# Designing a nanobody against CBR-GLRX-22

A binder at this site on Caenorhabditis CBR-GLRX-22 has to cover hydrophobic side chains that lie among charged residues and exposed backbone. Burying the former is favorable, but any polar group buried with them gives up water and needs a new partner.

Target sequence, possibly one domain of the protein: MGGASSTPPKPTLSEHSKKIAEEVKEHAVVLYTKDGCGYCVKAKNELYEDGIHYTEKNLNTVAKVFPDPQEYIKGLMDLTRQRTVPQIFICGKFVGGYTELNALRPNLAKILETCSVDHGETLRREFTSKI

Starting nanobody (VHH): QVQLVESGGGLVQAGGSLRLSCAASGITSDDVRNGWYRQAPGKERELVAGILQIFGAAYYADSVKGRFTISRDNAKNTVYLQMNSLKPEDTAVYYCAAIDFSTIAEEYWGQGTQVTVSS

A model of the two together, with the target as the first chain:
Amino acid sequence: MGGASSTPPKPTLSEHSKKIAEEVKEHAVVLYTKDGCGYCVKAKNELYEDGIHYTEKNLNTVAKVFPDPQEYIKGLMDLTRQRTVPQIFICGKFVGGYTELNALRPNLAKILETCSVDHGETLRREFTSKI
Amino acid sequence: QVQLVESGGGLVQAGGSLRLSCAASGITSDDVRNGWYRQAPGKERELVAGILQIFGAAYYADSVKGRFTISRDNAKNTVYLQMNSLKPEDTAVYYCAAIDFSTIAEEYWGQGTQVTVSS
């Protein structure tokens, strides 16, 4: 009599999932995107309008460096349990997509002032921190 | 083991208020997304409100903006949905959900609580 639990089973993290979890800690704002994604454009435009630097990882291109591109994408989706793009990480934490980013908008700059990234460095906008 | 226990549902007349509670046990992370979802007869389950624990950001479906408020008491590990100005269209089974990102985005769901709004 196995458990008739309503709790769904926990997904198993792949090596891609584990690597992605570490890589998103290297930047204050990371967006995973795809070509032709309207909400990805909205997310990037909102960040640009607010002067917030972000790192974009377009899945149509970054997955191509792996011999197993679909397993890379699956690794991201297993980590976040979200099947859609954009997938957005703030201070190394998964936020969600555009809806959740938009909800953070009034406070995002303040949140980013306190970001810690791996190795104790706080990332800044490229244009602001130049020289 | 993680458990979500919902309470606060019931029958209420239109214009009234209800407060739903979702007590979570077994989650020790602060990297949690909480949500309330609802499912009316013959419809798909839909998001009502969500809250990101670590950043405190709340977001709402358009149909409930201005009437419903999601909140979280971190000390009690409990999520609330304050539902004001209830309409018959809000009649549904309401489900609490939690996604714990410290454990590879494990999803947890409550059993659901019925909310019935009479005209």

Numbering is sequential along each chain, not by an antibody scheme. Structures and outcomes alike are computed rather than measured, with each effect derived by comparing modelled complexes.

At the start, the binder's CDR1 meets Lys93 and Val95 on a target strand. CDR2 covers that strand and neighboring helical residues, while CDR3 reaches the target's Lys10, Leu13, Thr80, Arg81 and Phe94. Each round alters the baseline, the best design so far, and all changes are to the binder.

Round 1. When introduced into this binder, I104V has no predicted effect on binding. In CDR3, Ile104 lies against the target's Lys10 and Leu13. Valine, one carbon shorter, keeps Leu13 and touches Pro11 in place of Lys10, apparently an even trade. The baseline keeps isoleucine.

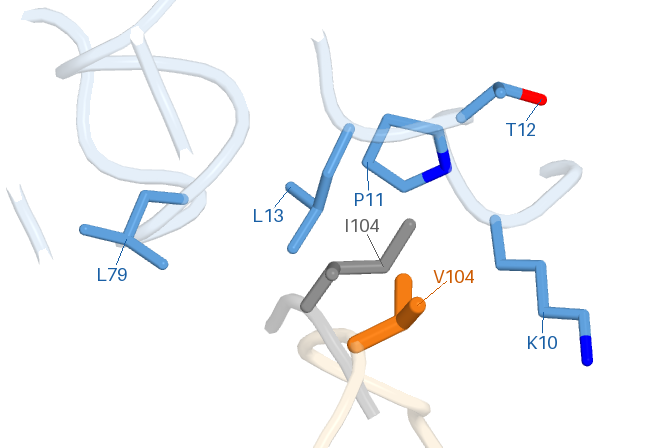
I104V near the target's Lys10, Pro11 and Leu13, with the old side chain gray, the new one orange and target residues blue. The close-ups each come from a single predicted structure, whose polar contacts are dashed; some don't hold up in repeat predictions, and the text doesn't count them.

Round 2. One would expect the F101Y variant to bind more tightly than the baseline. Phe101 in CDR3 rests on the target's Thr80 and Phe94. Tyrosine keeps both contacts and adds a hydrogen bond to the Thr80 backbone, so its hydroxyl probably satisfies a polar group at no cost to packing. The binder's Arg33 also gains a salt bridge with target Glu100. F101Y is carried forward.

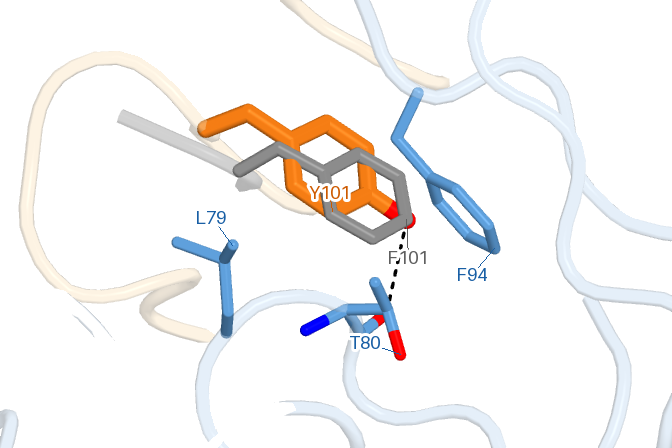
F101Y beside the target's Leu79, Thr80 and Phe94.

Round 3. For I104V on the new baseline, the predicted difference in binding is negligible. Isoleucine here touches only the target's Leu13, and valine touches both Leu13 and Pro11. The extra contact with this loop seems to be worth little, and Ile104 stays.

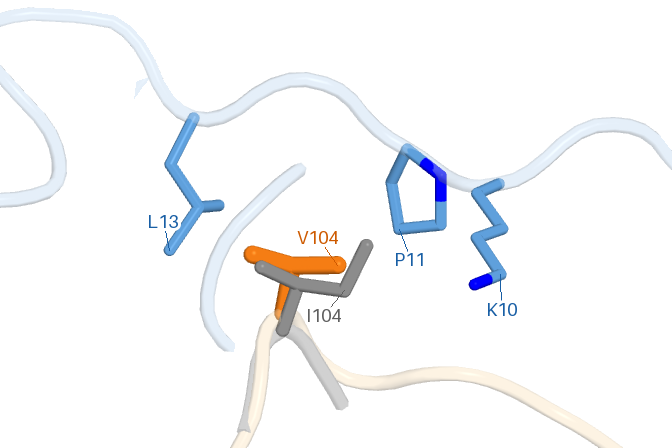
I104V with the target's Lys10, Pro11 and Leu13.

Round 4. Introducing Y101H is predicted to impair binding. Histidine still sits against the target's Thr80 and Phe94, but the hydrogen bond to the Thr80 backbone disappears and the binder shifts. The smaller ring probably cannot place a polar atom as far out as the tyrosine hydroxyl. Tyr101 is retained.

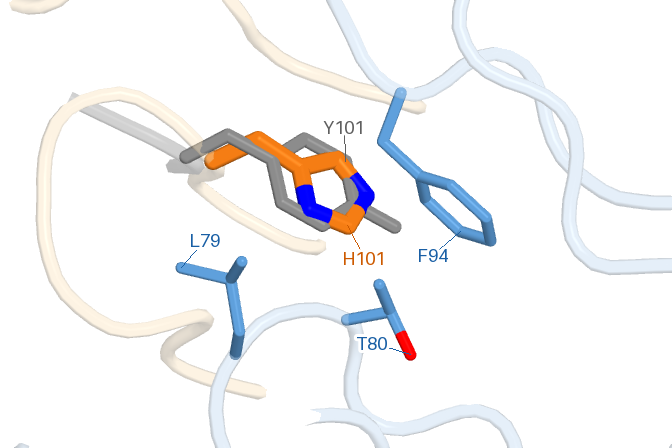
Y101H beside the target's Leu79, Thr80 and Phe94.

Round 5. The D31N variant would be expected to bind far more weakly than the baseline. Asp31 in CDR1 forms a salt bridge with the target's Lys93, and asparagine has nearly the same shape without the charge. Losing that attraction is a plausible cause, although the variant cannot be placed reliably enough to inspect its contacts. Asp31 stays.

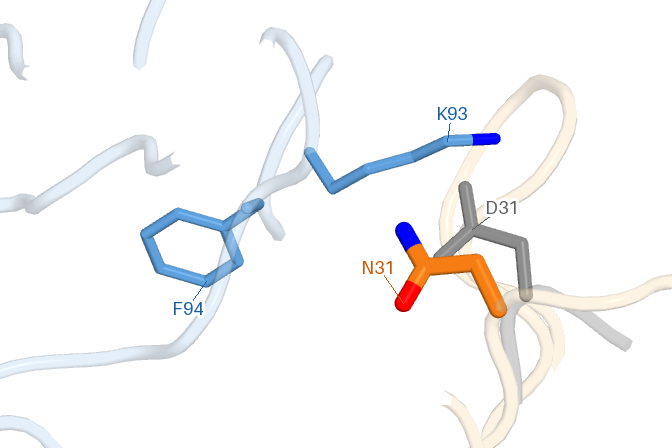
D31N near the target's Lys93 and Phe94.

Round 6. For A105P, the prediction is an increase in binding. Ala105 in CDR3 touches the target's Arg81 and hydrogen-bonds to it through the binder backbone. Proline keeps that bond and settles against target Leu13 and Leu79. The binder shifts, with its Ile99 reaching target Arg81 and its Glu106 leaving target Lys10. The ring may help both by adding nonpolar surface and by stiffening the loop. A105P joins the baseline.

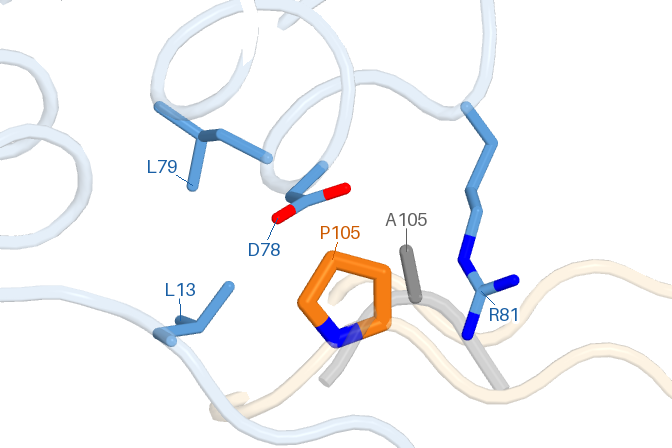
A105P among the target's Leu13, Asp78, Leu79 and Arg81.

Round 7. In this binder, I54L has no appreciable effect on predicted binding. Ile54 in CDR2 lies along the target's Lys93, and leucine does the same. Either isomer can presumably cover the hydrocarbon part of a lysine, wherever it branches. The baseline is unchanged.

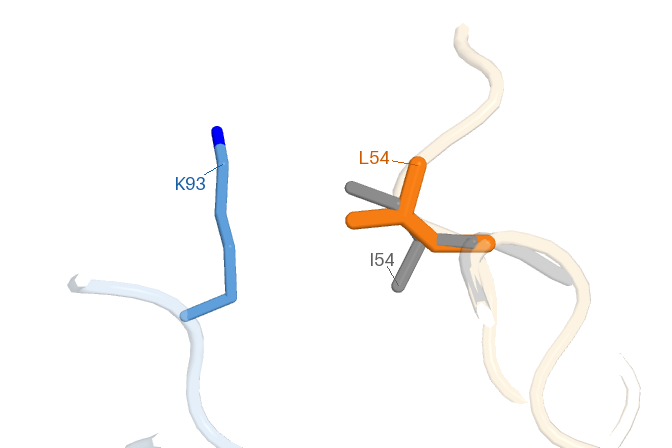
I54L next to the target's Lys93.

Round 8. One would expect a variant combining R33W, A57H and P105T to bind far more weakly. In the baseline, Arg33 in CDR1 bonds to the target's Val95 backbone and pairs with Glu100. Ala57 in CDR2 fits against target Ala103 and Leu104, and Pro105 contacts target Leu13, Leu79 and Arg81. The changes remove a charge, enlarge a small side chain and free the loop all at once. With no dependable model of the complex, none can be singled out, and all are dropped.

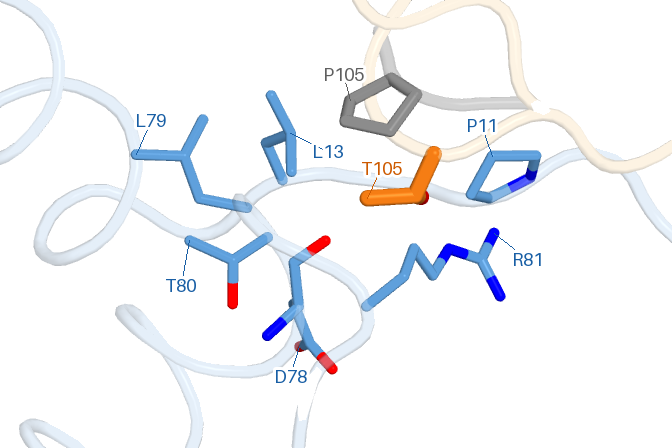
P105T, with the variant laid onto the earlier design's pose, near the target's Leu13, Leu79 and Arg81.

Round 9. With Pro105 in place, the predicted effect of I104V on binding is again negligible. Isoleucine touches the target's Pro11 and Leu13, whereas valine touches Lys10 and Leu13, and the binder's Glu106 regains Lys10. Leu13 is the constant partner, and the other contacts appear interchangeable. Ile104 remains.

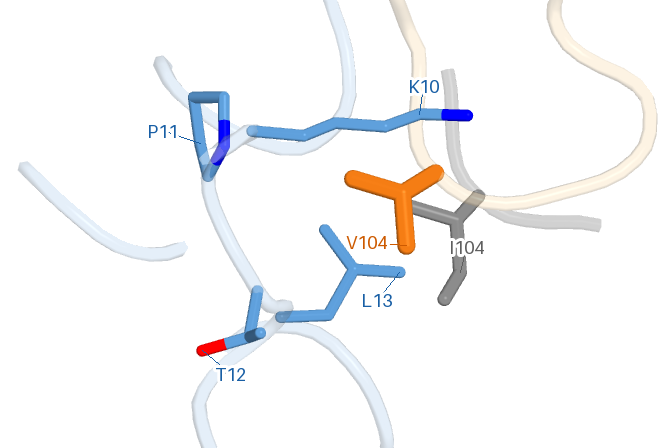
I104V alongside the target's Lys10, Pro11, Thr12 and Leu13.

Round 10. When introduced into CDR2, L52R is predicted to impair binding severely. Leu52 rests on the target's Val95, a match of two nonpolar side chains. No trustworthy arrangement emerges for the variant, but a long, charged arginine would probably be hard to fit and costly to bury there. Leu52 is kept.

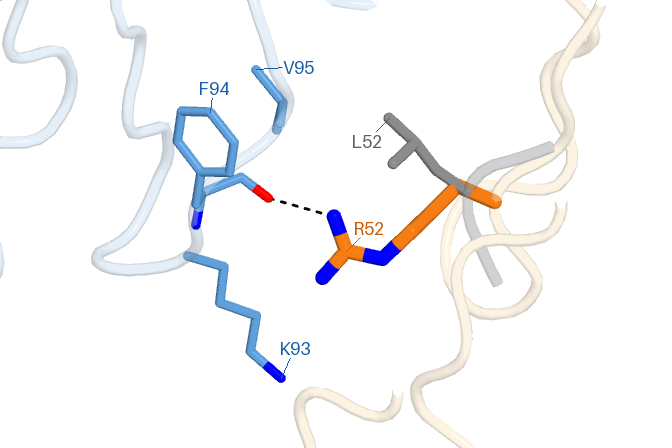
L52R near the target's Lys93, Phe94 and Val95.

Round 11. The F55Y variant should bind about as tightly as the baseline, according to the prediction. Phe55 in CDR2 covers the target's Ile90, Lys93, Val95, Leu104 and Ile111. Tyrosine keeps all but Lys93 and adds a hydrogen bond to the Ile90 backbone, while the binder's Pro105 loses target Leu13. The new bond may only offset those losses and the cost of taking a hydroxyl out of water. Phe55 stays.

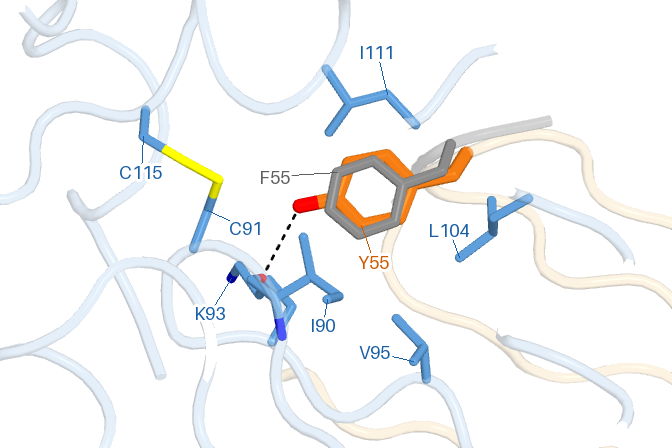
F55Y among the target's Ile90, Lys93, Val95, Leu104 and Ile111.

Round 12. For N34I, predicted binding increases. Neither side chain at this CDR1 position makes a lasting contact with the target. Elsewhere, the binder's Leu52 and Glu107 gain packing against target Glu100 and Arg81 respectively, and its Ala57 loses target Ala103. Direct contacts do not explain the gain, though isoleucine may support the loops better from within the nanobody. N34I is carried forward.

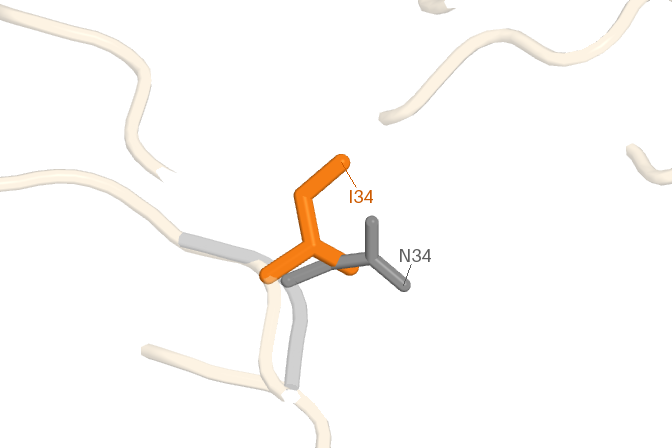
N34I, with no target residue close enough to be drawn.

Round 13. Introduced on its own, P105T impairs predicted binding. Proline in this baseline rests on the target's Leu13, Leu79 and Arg81. Threonine still touches Arg81, bonds to it through the binder backbone and also bonds to the Leu79 backbone. However, packing on both leucines is lost, and the binder's Ile99 leaves Arg81. The hydrogen bonds seem not to repay the loss of a rigid, nonpolar ring, so Pro105 stays.

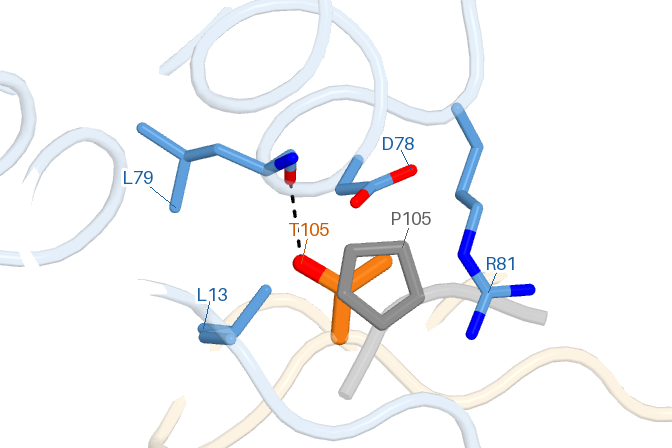
P105T among the target's Leu13, Asp78, Leu79 and Arg81.

Round 14. One would expect the L52F variant to bind far more weakly than the baseline. Leucine touches the target's Val95 and Glu100, but phenylalanine holds no consistent contact. The binder's Ala57, Tyr59 and Ile99 also lose target Leu104, Thr99 and Arg81 respectively. Together with the arginine result, this suggests a space too tight for larger side chains, even hydrophobic ones. Leu52 is retained.

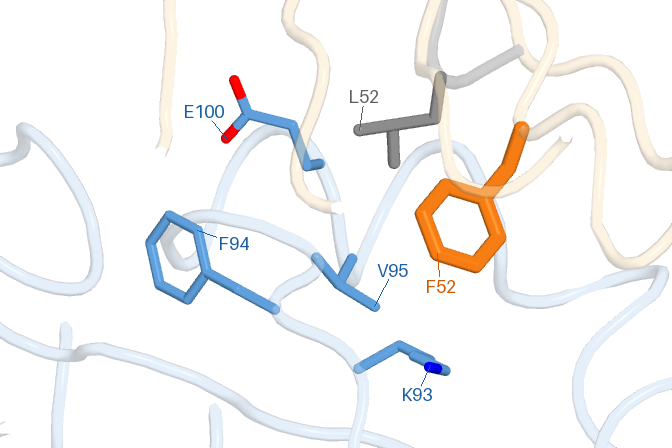
L52F near the target's Lys93, Phe94, Val95 and Glu100.

Round 15. The predicted result of R33K is an increase in binding. Lysine preserves arginine's hydrogen bond to the target's Val95 backbone and its salt bridge with Glu100, and additionally lies against Glu100. The binder's Leu52 trades that glutamate for target Leu104. A compact amino group may fit between the two polar partners more easily than a broad guanidinium. R33K enters the baseline.

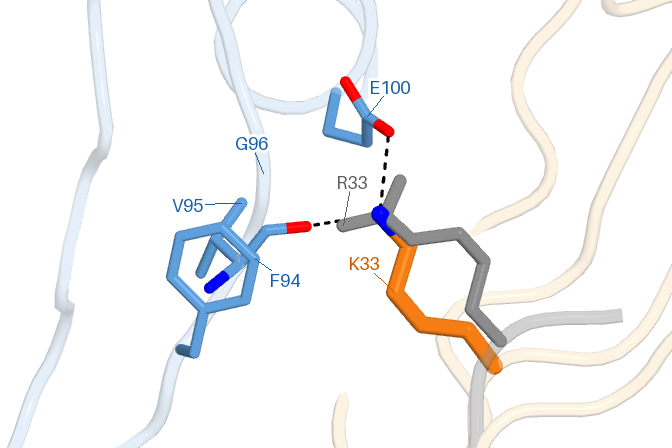
R33K beside the target's Phe94, Val95, Gly96 and Glu100.

Round 16. When introduced together, I54L, I104V and E107W are predicted to improve binding. The binder's Leu54 and Val104 keep the old contacts with target Lys93 and Leu13 respectively. In CDR3, Trp107 still lies against target Arg81 but replaces glutamate's salt bridge with a hydrogen bond to the Arg81 backbone. The binder's Leu52 regains target Glu100, its Ala57 loses target Leu104, and its Pro105 loses target Leu13 and Leu79. An indole can pack well against arginine, and the other two changes were neutral on earlier baselines. Even so, E107W is not tested alone, so the gain belongs to the set. All three are carried forward.

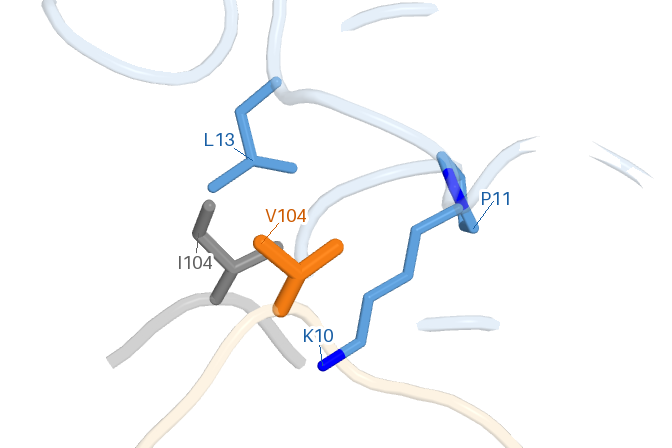
I104V with the target's Lys10, Pro11 and Leu13.

Round 17. The L54S variant would be expected to bind about as tightly as the baseline. Serine hydrogen-bonds to the target's Lys93 where leucine packed against it. The binder's Asp31 still touches that lysine but loses its salt bridge. The new bond may compensate, and the result cautions against attributing the D31N outcome entirely to one ion pair. Leu54 stays.

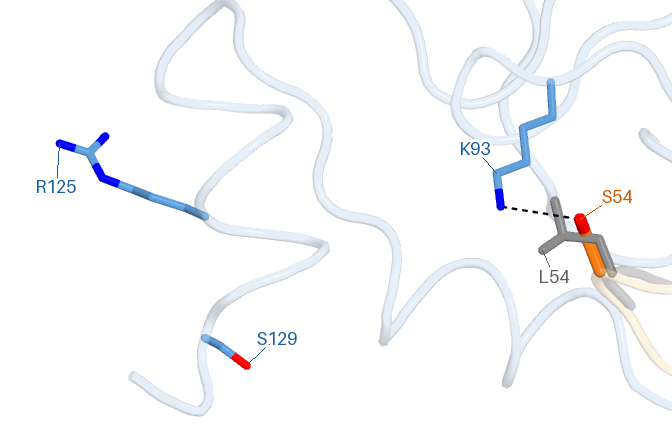
L54S with the target's Lys93, Arg125 and Ser129.

Round 18. For I99H, the prediction is a large decrease in binding. The binder's Ile99, in CDR3, packs against the target's Arg81. A flat, polar imidazole may fit poorly there or disturb the loop, but the modelled complex is too uncertain to show which. Ile99 is kept.

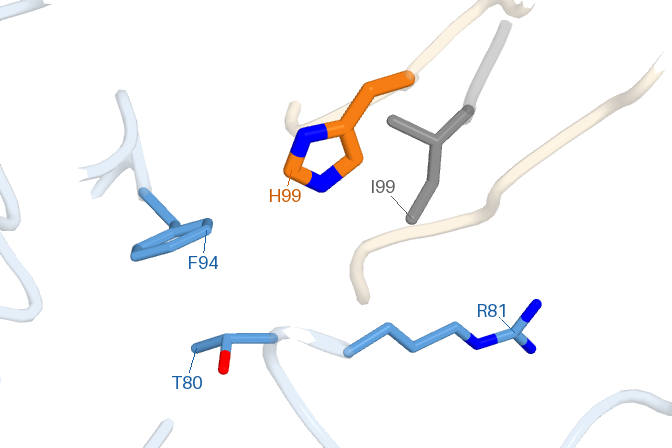
I99H near the target's Thr80, Arg81 and Phe94.

The best design overall comes from round 16 and carries R33K, N34I, I54L, F101Y, I104V, A105P and E107W. It is predicted to bind far better than the starting nanobody, and its interface is modelled with confidence.

Final sequence: QVQLVESGGGLVQAGGSLRLSCAASGITSDDVKIGWYRQAPGKERELVAGILQLFGAAYYADSVKGRFTISRDNAKNTVYLQMNSLKPEDTAVYYCAAIDYSTVPEWYWGQGTQVTVSS

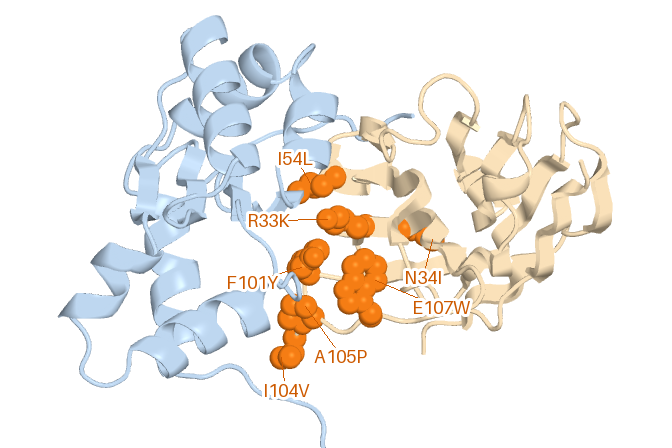
The whole final complex, with the target pale blue, the binder pale orange and side chains that differ from the start as orange spheres.

Along the target's strand, the predictions favor charged partners beside closely fitted nonpolar ones. Binder Asp31 faces target Lys93, and Lys33 links the target's Val95 backbone to Glu100. The binder needs a modest aliphatic residue, leucine, at 52 over target Val95. An aromatic ring at 55, phenylalanine or tyrosine, covers the target's Ile90, Val95, Leu104 and Ile111. Binder Tyr59 rests on target Thr99 and Glu100 but is untested.

Around the target's Thr80 and Arg81, the predictions favor packing combined with backbone hydrogen bonds. This means binder Tyr101 against target Thr80 and Phe94, with Ile99 and a rigid Pro105 at target Arg81, and Trp107 supported only as part of a set. Isoleucine is preferred at binder position 34 despite making no direct contact. Position 54 accepts isoleucine, leucine or serine, and 104 accepts isoleucine or valine.

The predictions argue against neutralizing the binder's Asp31, enlarging Leu52, putting histidine at 99 or 101, or replacing Pro105 with threonine. An added hydrogen bond appears most useful when the packing around it survives.